# A nanobody against the bacterial ribonuclease P protein

An arginine rises from a strand of the bacterial ribonuclease P protein, offering both a positive charge and a long stem to lean on. Nearby lie a helix with exposed hydrophobic side chains and a basic loop. This is the site our nanobody is modelled against.

Target sequence: MAVKENLPKYERICKENDIQLLFDKGEGFSVYPFRVVFLFRRDESRPVTCRLLVSVSKKRFHHAIKRNRVKRLIRESWRKNKAPLYEICQKDNISVDVALVYTATVIHSYEELFKKTQKVVHDLAKKYGSSHETHSKTAR

Starting nanobody: QVQLVESGGGLVQPRGSLRLSCAASGFTLKNNDVSWYRQAPGKEREMVSTITPFEDKTNYSDSVKGRFTISRDNAKNTVYLHMNSLKPEDTAVYYCNADLGLSEPWGQGTQVTVSS

Modelled complex:
């Protein structure tokens, strides 16, 4: 099952209510320089979606040019690494929202961010498997 | 509605102690950096302490290091600032702030006054 390496608008979390739900109900972990917050959702009334939010705060980077550069590097890293997570979502008919919050005060290289994003995707897949071992059953 | 509310301020004698609370409503603090700032009259707001989520790594300004302790209680959706060995120089309005990604809510502040 081939996952395209683009990041279209429907794979981005932009609605305020969706962002609030993610940070309110989501689980989290760290893979420096990322703080990862994620929420798996089952809703059979809506299509499966796998979405990303990238956050770079003003307290870490005061200049918008630098924040936007970091966001681009992170989104590119995600595009290239997202496939294993998206494949799980398609196979198990489950949606996921993921926030990558950048916690460093320096702009890491693309090569470093690629490697760390790969680990994030791997760790998300592991956490799903551990939490949803009975994924063929109705939850809750 | 996302909101932070500080409490626990008051008047205290030098070398006294206070515990400030920062309670969140409309969102959970468990996934967020939370910081305490303070602003004395006529001065700019300055960072006092920060705590990270998950590993609870803490950072303190030099002026409070060793005297203040930040802690997190996710079950109560609250972050605390335990202030010991208070000095008149600690007199300020104390604010908490959370980083929610696209927004950074602030509380209204709580006054701490250390008598001279």
């Amino acid at each position: 099952m081939a996952v395209k390496e683009n990041l279209p608008k429907y794979e981005r979390i932009c609605k305020e209510n969706d962002i609030q739900l993610l940070f309110d109900k989501g689980e989290g972990f760290s893979v420096y320089p990322f703080r990862v917050v994620f929420l798996f959702r089952r809703d059979e009334s809506r299509p499966v979606t796998c979405r990303l939010l990238v956050s770079v705060s003003k307290k870490r980077f005061h200049h918008a040019i630098k924040r936007n550069r970091v966001k681009r590097l992170i989104r590119e890293s995600w595009r290239k690494n997202k496939a294993p997570l998206y494949e799980i979502c398609q196979k198990d008919n489950i949606s996921v929202d993921v926030a990558l919050v950048y916690t460093a005060t320096v702009i890491h290289s693309y090569e470093e961010l690629f490697k760390k994003t790969q680990k994030v995707v791997h760790d998300l897949a592991k956490k799903y498997g551990s939490s949803h071992e009975t994924h063929s059953k109705t939850a809750r | 509605q996302v909101q932070l509310v500080e409490s626990g301020g008051g008047l205290v004698q030098p070398r006294g102690s206070l515990r400030l609370s920062c309670a969140a409503s409309g969102f959970t603090l468990k996934n967020n950096d939370v910081s305490w700032y303070r602003q004395a009259p006529g001065k700019e707001r300055e960072m006092v302490s920060t705590i990270t989520p998950f590993e609870d790594k803490t950072n303190y300004s030099d002026s409070v290091k060793g005297r203040f302790t930040i802690s997190r209680d996710n079950a109560k959706n609250t972050v605390y600032l335990h202030m010991n060995s208070l000095k008149p120089e600690d007199t300020a309005v104390y604010y908490c702030n959370a980083d929610l990604g696209l927004s950074e809510p602030w509380g209204q502040g709580t006054q701490v006054t250390v008598s001279s």

All structures and binding changes here are computed from predicted interfaces, and none is measured. Numbering runs sequentially along each chain, without an antibody scheme. Each variant is compared with the baseline, the best design so far.

Variant 1. Binder Thr28 in CDR1 packs on target Asp24 and makes a backbone hydrogen bond to it, while Pro53 in CDR2 rests on target Arg35. With p.Thr28Asn + p.Pro53Leu, would you call the result a stronger or weaker binder? Prediction: Much weaker. No reliable binding position emerges. Proline restricts the backbone, so losing it may unsettle CDR2, though either change could be responsible.

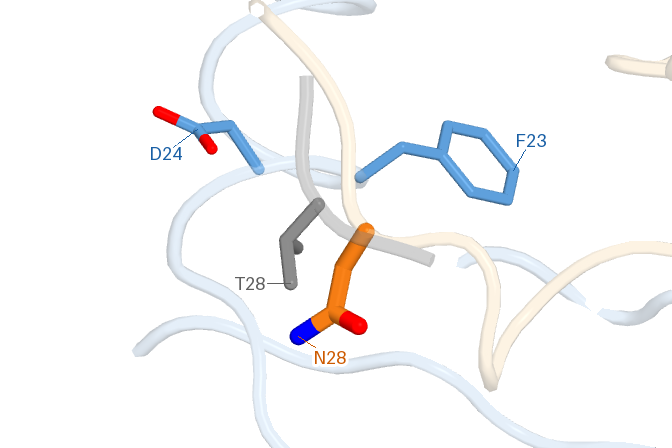
p.Thr28Asn near target Phe23 and Asp24, with old side chains gray, new ones orange and target residues blue. Throughout, dashed lines are the polar contacts of just the one model drawn; the text follows the consensus of the predictions, so the two can differ.

Variant 2. Binder Asp33 in CDR1 forms salt bridges with target Arg35 and Arg60; Glu104 in CDR3 only brushes target residues 57 to 59. Would p.Asp33Asn + p.Glu104Asp tighten or loosen the grip? Prediction: Loosen it. Asn33 hardly reaches the arginines and Asp104 stays peripheral. Binder Asp99 gains a backbone hydrogen bond to Arg35 and Leu100 packs on target Phe23, but these apparently cannot replace the lost charge pairing.

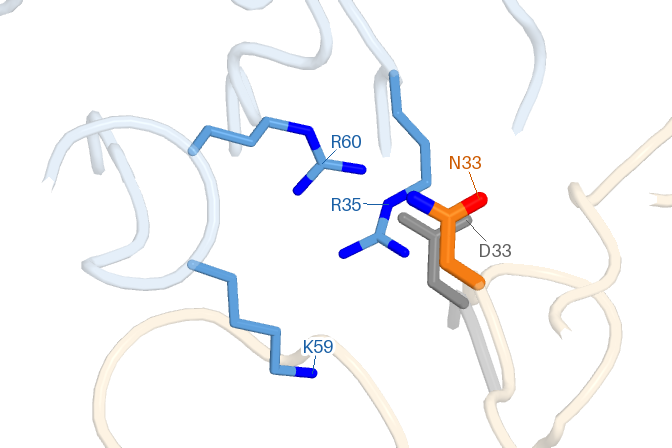
p.Asp33Asn beside target Arg35, Lys59 and Arg60.

Variant 3. Binder Leu100 in CDR3 grazes target Phe23, and Pro53 lies against target Arg35. After p.Pro53Leu + p.Leu100Asp, how well does this nanobody bind? Prediction: Probably far less well. Its placement becomes uncertain. Besides the loss of proline, a carboxylate is likely a poor neighbor for a phenyl ring.

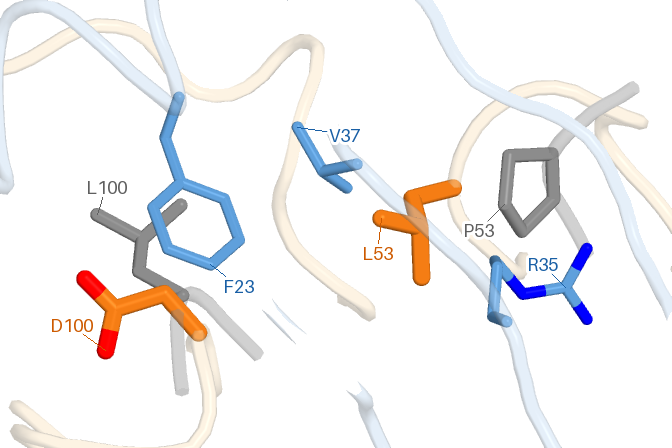
p.Pro53Leu + p.Leu100Asp with target Phe23, Arg35 and Val37.

Variant 4. Binder Lys30 in CDR1 skims target Asp24, Lys25 and Gly26. If p.Lys30Tyr + p.Pro53Val were made, also replacing the proline on target Arg35, would binding be stronger or weaker? Prediction: Much weaker, with no convincing complex. Valine is close to proline in size but lacks its ring, hinting that backbone shape matters. The bulky tyrosine may also contribute.

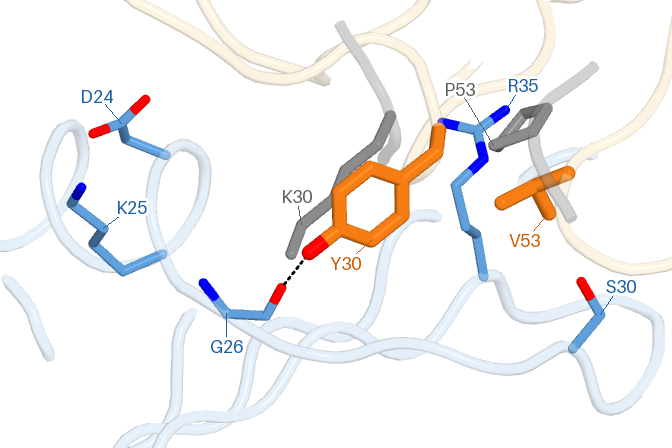
p.Lys30Tyr + p.Pro53Val near target Asp24, Lys25, Gly26 and Arg35.

Variant 5. Would p.Pro53Trp + p.Leu100Val, at the binder's contact with target Arg35 and its light touch on target Phe23, tighten or loosen the grip? Prediction: Loosen it greatly. The nanobody finds no settled position. Tryptophan can stack on arginine, but there may be no room for it here.

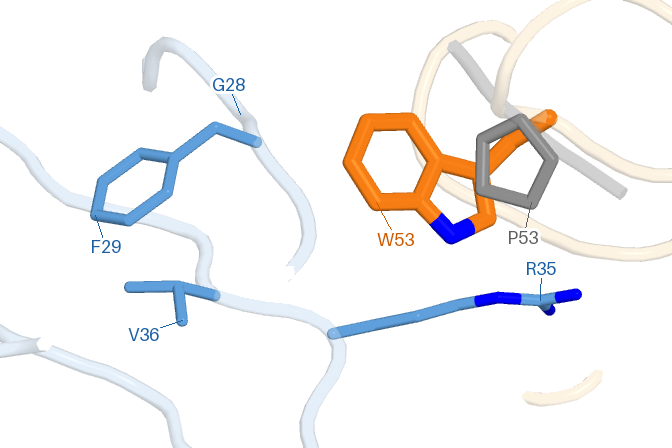
p.Pro53Trp among target Gly28, Phe29, Arg35 and Val36.

Variant 6. In the binder's CDR2, Thr52 brushes target Arg35, Pro53 packs on it, and Phe54 covers target Gly28, Phe29 and Arg35. After p.Thr52Phe + p.Pro53Gln + p.Phe54Asn, how does it bind? Prediction: Probably far less well, and no dependable interface forms. Glycine leaves an open spot on the target strand that suits a flat ring, and small, polar asparagine is unlikely to cover it.

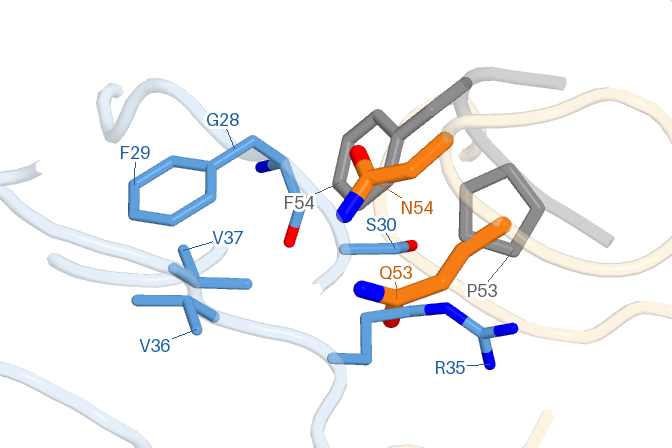
p.Pro53Gln + p.Phe54Asn overlaid on the earlier pose, with target Gly28, Phe29 and Arg35.

Variant 7. Binder Phe27 and Ser35 in CDR1 make only glancing contact with target Asp24 and Lys59, respectively, while Pro53 leans on target Arg35. Would p.Phe27Asn + p.Ser35Trp + p.Pro53Gln give a stronger or weaker binder? Prediction: Much weaker, without a trustworthy pose. Phe27 often supports CDR1 from within, so its loss could matter despite little target contact, as could the proline's.

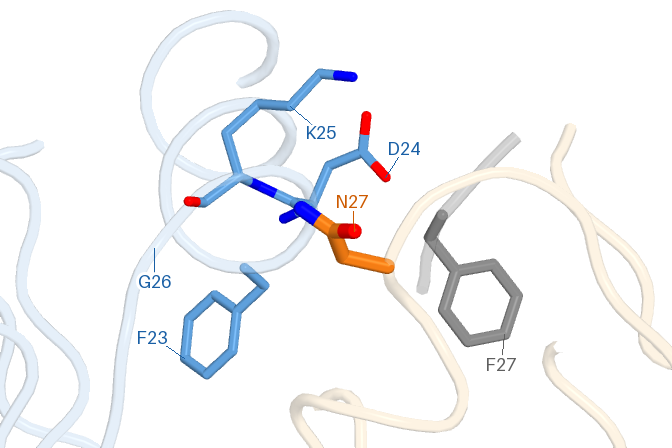
p.Phe27Asn overlaid on the earlier pose, near target Phe23, Asp24, Lys25 and Gly26.

Variant 8. Binder Asn31 hydrogen bonds to the backbone of target Phe23 and Gly26 and packs on Val37. Binder Asp33 pairs with target Arg35 and Arg60, and Phe27 grazes target Asp24. Would p.Phe27Leu + p.Asn31Glu + p.Asp33Thr tighten or loosen the grip? Prediction: Loosen it greatly. The docking is unresolved. Glutamate lacks asparagine's hydrogen bond donor and threonine has no charge, so both polar anchors plausibly suffer.

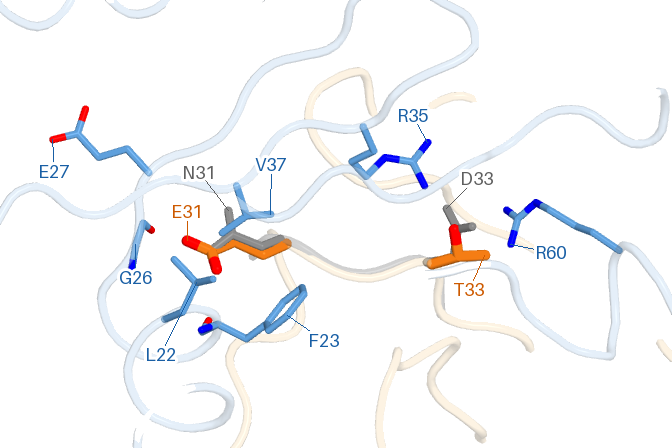
p.Asn31Glu + p.Asp33Thr overlaid on the earlier pose, with target Phe23, Gly26, Arg35 and Arg60.

Variant 9. Binder Leu102 in CDR3 nestles against target Ile19 and Leu53, and binder Pro53 against target Arg35. After p.Pro53Gly + p.Leu102Asp, how well does it bind? Prediction: Probably far less well, with no clear arrangement. Glycine may leave CDR2 too flexible, while aspartate would put a charge on a greasy patch.

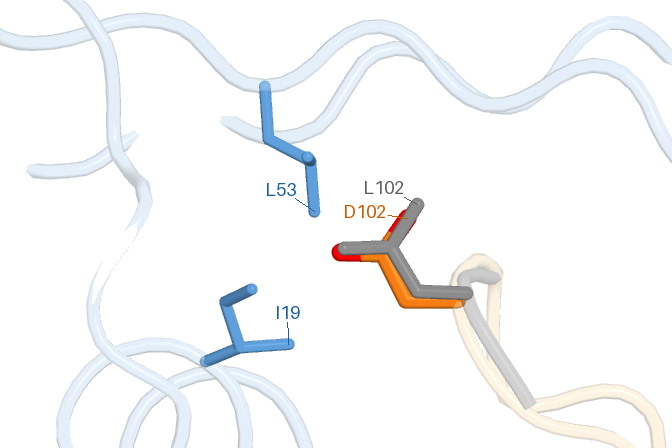
p.Leu102Asp overlaid on the earlier pose, beside target Ile19 and Leu53.

Variant 10. Binder Asn31 holds the target backbone at Phe23 and Gly26, and Leu102 covers target Ile19 and Leu53. Would p.Asn31Ser + p.Leu102Val bind more strongly or more weakly? Prediction: Much more weakly. No credible complex results. Both replacements keep their general character but are shorter, suggesting that reach matters at one or both positions.

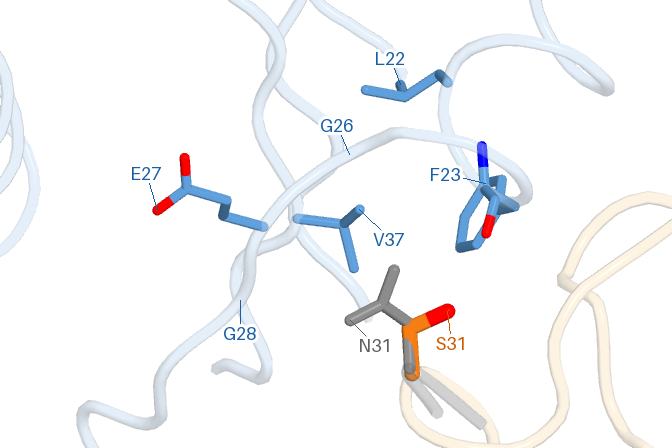
p.Asn31Ser overlaid on the earlier pose, near target Phe23, Gly26 and Val37.

Variant 11. In CDR3, binder Asn97 grazes target Lys59 and Asp99 forms a salt bridge with target Arg60. Would p.Asn97Tyr + p.Asp99His tighten or loosen the grip? Prediction: Tighten it, making this the new baseline. Tyr97 packs on Lys59 and hydrogen bonds to target Ser57. His99 hydrogen bonds to target Ser55 and lies along Ser55, Val56 and Ser57, while binder Glu104 gains hydrogen bonds to Ser57 and the Lys58 backbone. This broader fit seems to outweigh the lost salt bridge.

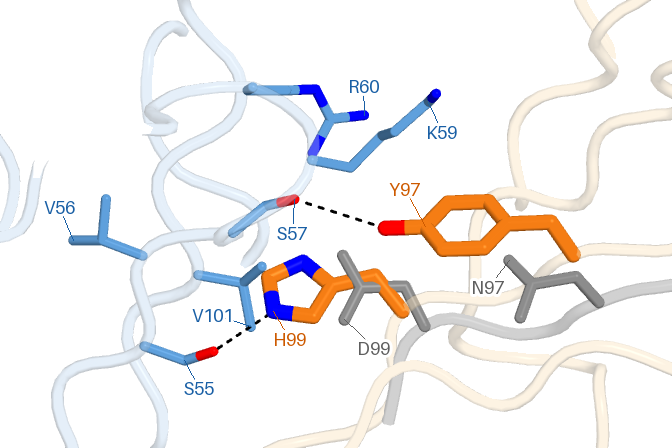
p.Asn97Tyr + p.Asp99His with target Ser55, Val56, Ser57, Lys59 and Arg60.

Variant 12. Binder Asp33 still bridges target Arg35 and Arg60, and Leu102 packs on target Ile19 and Leu53. After p.Asp33Tyr + p.Leu102Met, how well does it bind? Prediction: Probably far less well, and its position is in doubt. Methionine stays hydrophobic, so the likelier cause is an uncharged, bulky ring replacing the arginines' partner.

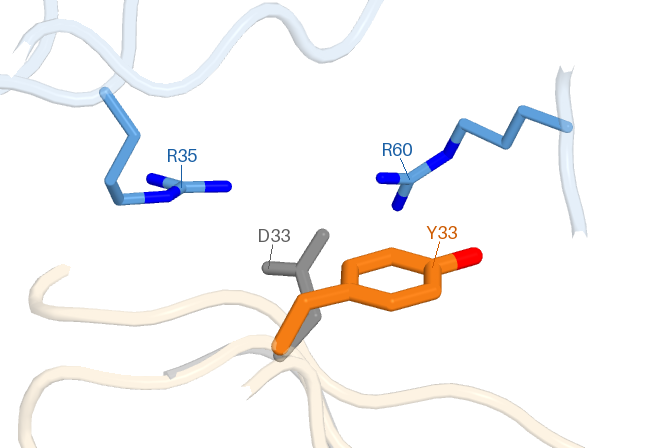
p.Asp33Tyr overlaid on the earlier pose, with target Arg35 and Arg60.

Variant 13. Binder Gly26 makes a backbone hydrogen bond to target Gln20, and Asn32 brushes target Phe23. In this baseline, CDR2's Glu55 hydrogen bonds to target Ser30 and pairs with Arg35. Would p.Gly26Leu + p.Asn32Lys + p.Glu55Tyr give a stronger or weaker binder? Prediction: Much weaker, with no reliable docking. Removing an acid and adding a base probably suits this positive surface poorly, and leucine may strain the backbone at 26.

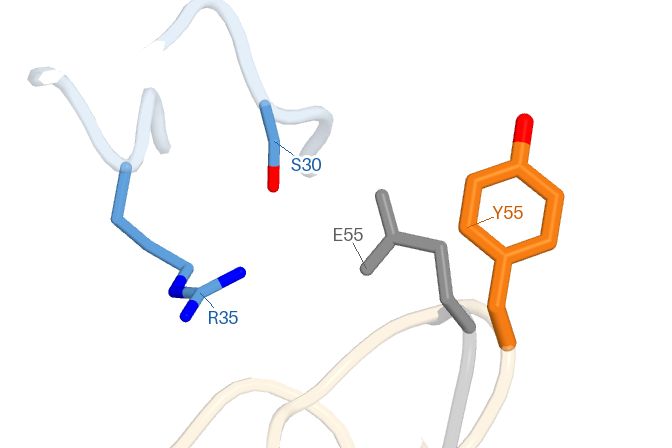
p.Glu55Tyr overlaid on the earlier pose, beside target Ser30 and Arg35.

Variant 14. Binder Pro53 and Phe54 both press on target Arg35, with Phe54 extending over Gly28 and Phe29. Would p.Pro53Trp + p.Phe54Leu tighten or loosen the grip? Prediction: Loosen it greatly. No well-defined interface remains. Both newcomers are hydrophobic, so this patch appears to need a particular shape as well.

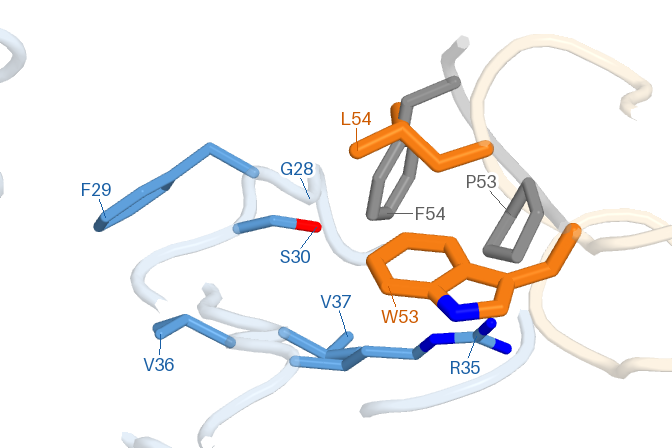
p.Pro53Trp + p.Phe54Leu near target Gly28, Phe29, Ser30 and Arg35.

Variant 15. Binder Thr28 now only skims target Phe23 and Asp24, while Glu104 hydrogen bonds to target Ser57 and the backbone of Lys58 and Lys59. After p.Thr28Arg + p.Glu104Trp, how does it bind? Prediction: Probably less well. Arg28 makes a backbone hydrogen bond to Asp24, but Trp104 leaves the loop for target Gln20. Binder Leu100 picks up target Val101, yet binder Gly26, Asp33 and Tyr37 lose their holds on Gln20, Arg60 and Lys59, respectively. The tryptophan may be shifting the whole interface.

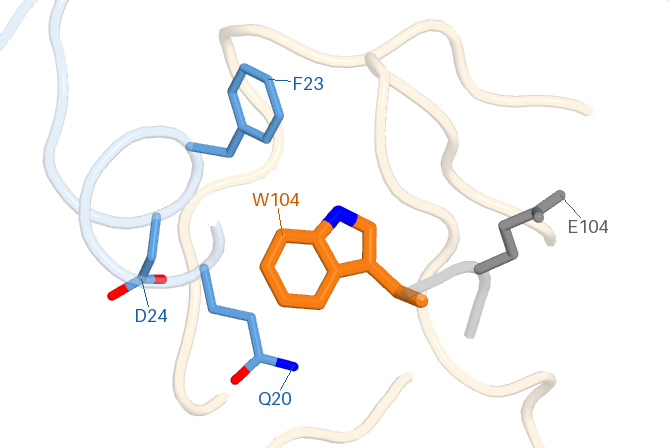
p.Glu104Trp with the old binder overlaid on the new pose, near target Gln20, Phe23 and Asp24.

Variant 16. Binder His99 lies along target residues 55 to 57, and Gly101 makes just a backbone hydrogen bond to target Ser55. Would p.His99Trp + p.Gly101Val give a stronger or weaker binder? Prediction: Stronger, and both changes enter the baseline. Trp99 packs on target Lys59 and Arg60, and Val101 settles against target Ile19, Phe23, Leu53 and Ser55. Binder Leu102 trades Leu53 for target Glu16, while Tyr97 and Glu104 lose their hydrogen bonds to Ser57. Filling the hydrophobic space that glycine leaves empty plausibly repays those losses.

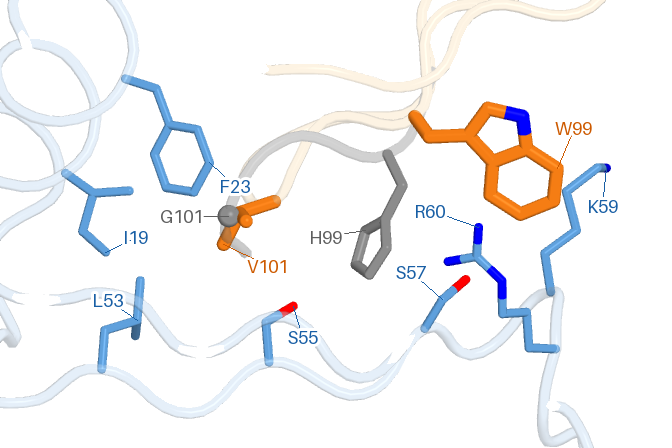
p.His99Trp + p.Gly101Val with target Ile19, Phe23, Leu53, Ser55, Lys59 and Arg60.

Variant 17. Binder Thr28 again packs on target Asp24 with a backbone hydrogen bond, Asp56 in CDR2 has no lasting target contact, and Trp99 rests on target Lys59 and Arg60. Would p.Thr28Arg + p.Asp56Asn + p.Trp99His tighten or loosen the grip? Prediction: Tighten it, so all three carry forward. Arg28 keeps threonine's contacts, Asn56 remains unengaged, and His99 packs only on Lys59. These contacts do not explain the gain. Arg28 also appears in variant 15, so it is no guarantee of improvement.

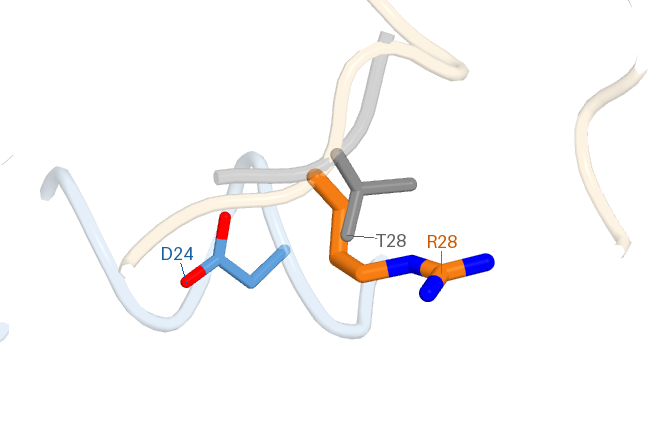
p.Thr28Arg beside target Asp24.

Variant 18. Binder Pro53 sits on target Arg35, Phe54 spans target Gly28, Phe29 and Arg35, and Tyr97 now just grazes target Lys59. After p.Pro53Leu + p.Phe54Tyr + p.Tyr97Trp, how well does it bind? Prediction: Probably far less well, with no convincing placement. Both aromatic swaps keep a ring, so suspicion falls again on the missing proline, though this variant cannot isolate it.

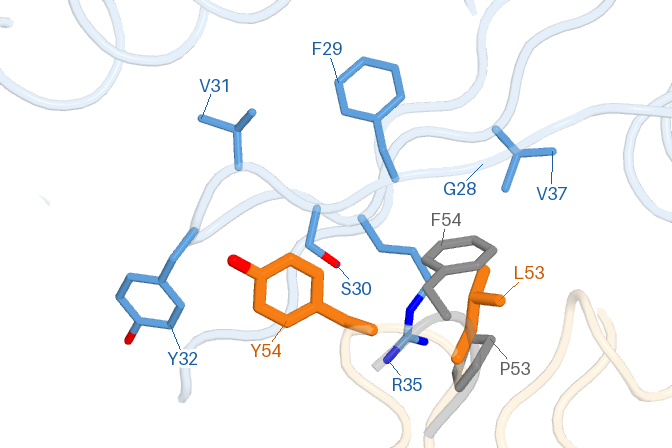
p.Pro53Leu + p.Phe54Tyr overlaid on the earlier pose, with target Gly28, Phe29, Ser30 and Arg35.

The best design is variant 17, which differs from the start by p.Thr28Arg + p.Asp56Asn + p.Asn97Tyr + p.Asp99His + p.Gly101Val. It is predicted to bind far better than the starting nanobody, with a confidently modelled interface.

Final nanobody: QVQLVESGGGLVQPRGSLRLSCAASGFRLKNNDVSWYRQAPGKEREMVSTITPFENKTNYSDSVKGRFTISRDNAKNTVYLHMNSLKPEDTAVYYCYAHLVLSEPWGQGTQVTVSS

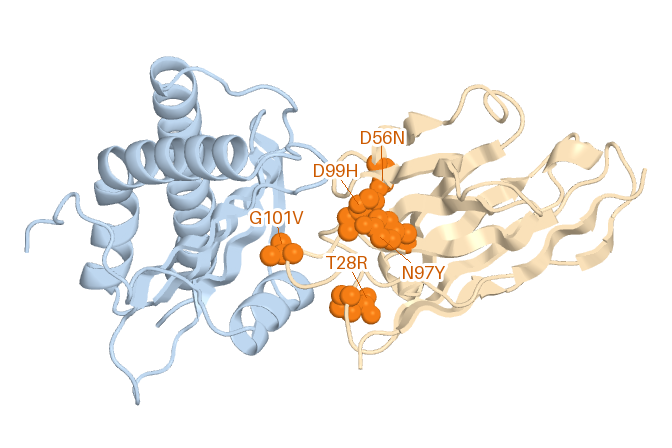
The final complex, target pale blue and binder pale orange, with side chains that differ from the start as orange spheres.

What does this target want? Around its Arg35, the predictions favor an acid at binder position 33, which also reaches target Arg60, and the compact proline and flat phenylalanine at 53 and 54. Binder Glu55 adds a hydrogen bond to target Ser30.

Along the target helix, they favor binder Asn31 for its hydrogen bonds to the Phe23 and Gly26 backbone, supported by binder Gly26, Arg28 and Lys30. The hydrophobic patch around target Ile19 and Phe23 suits valine at 101 and leucine at 102. Near target Lys59, a ring at 99 appears in every improving variant, and framework Tyr37 supplies a hydrogen bond.

The predictions argue against neutralizing binder Asp33, replacing Pro53 or Phe54, altering Asn31, shortening or charging Leu102, and putting a bulky ring at 104. Every variant combines changes, so these preferences are inferred from patterns, and the most often repeated is to keep Pro53.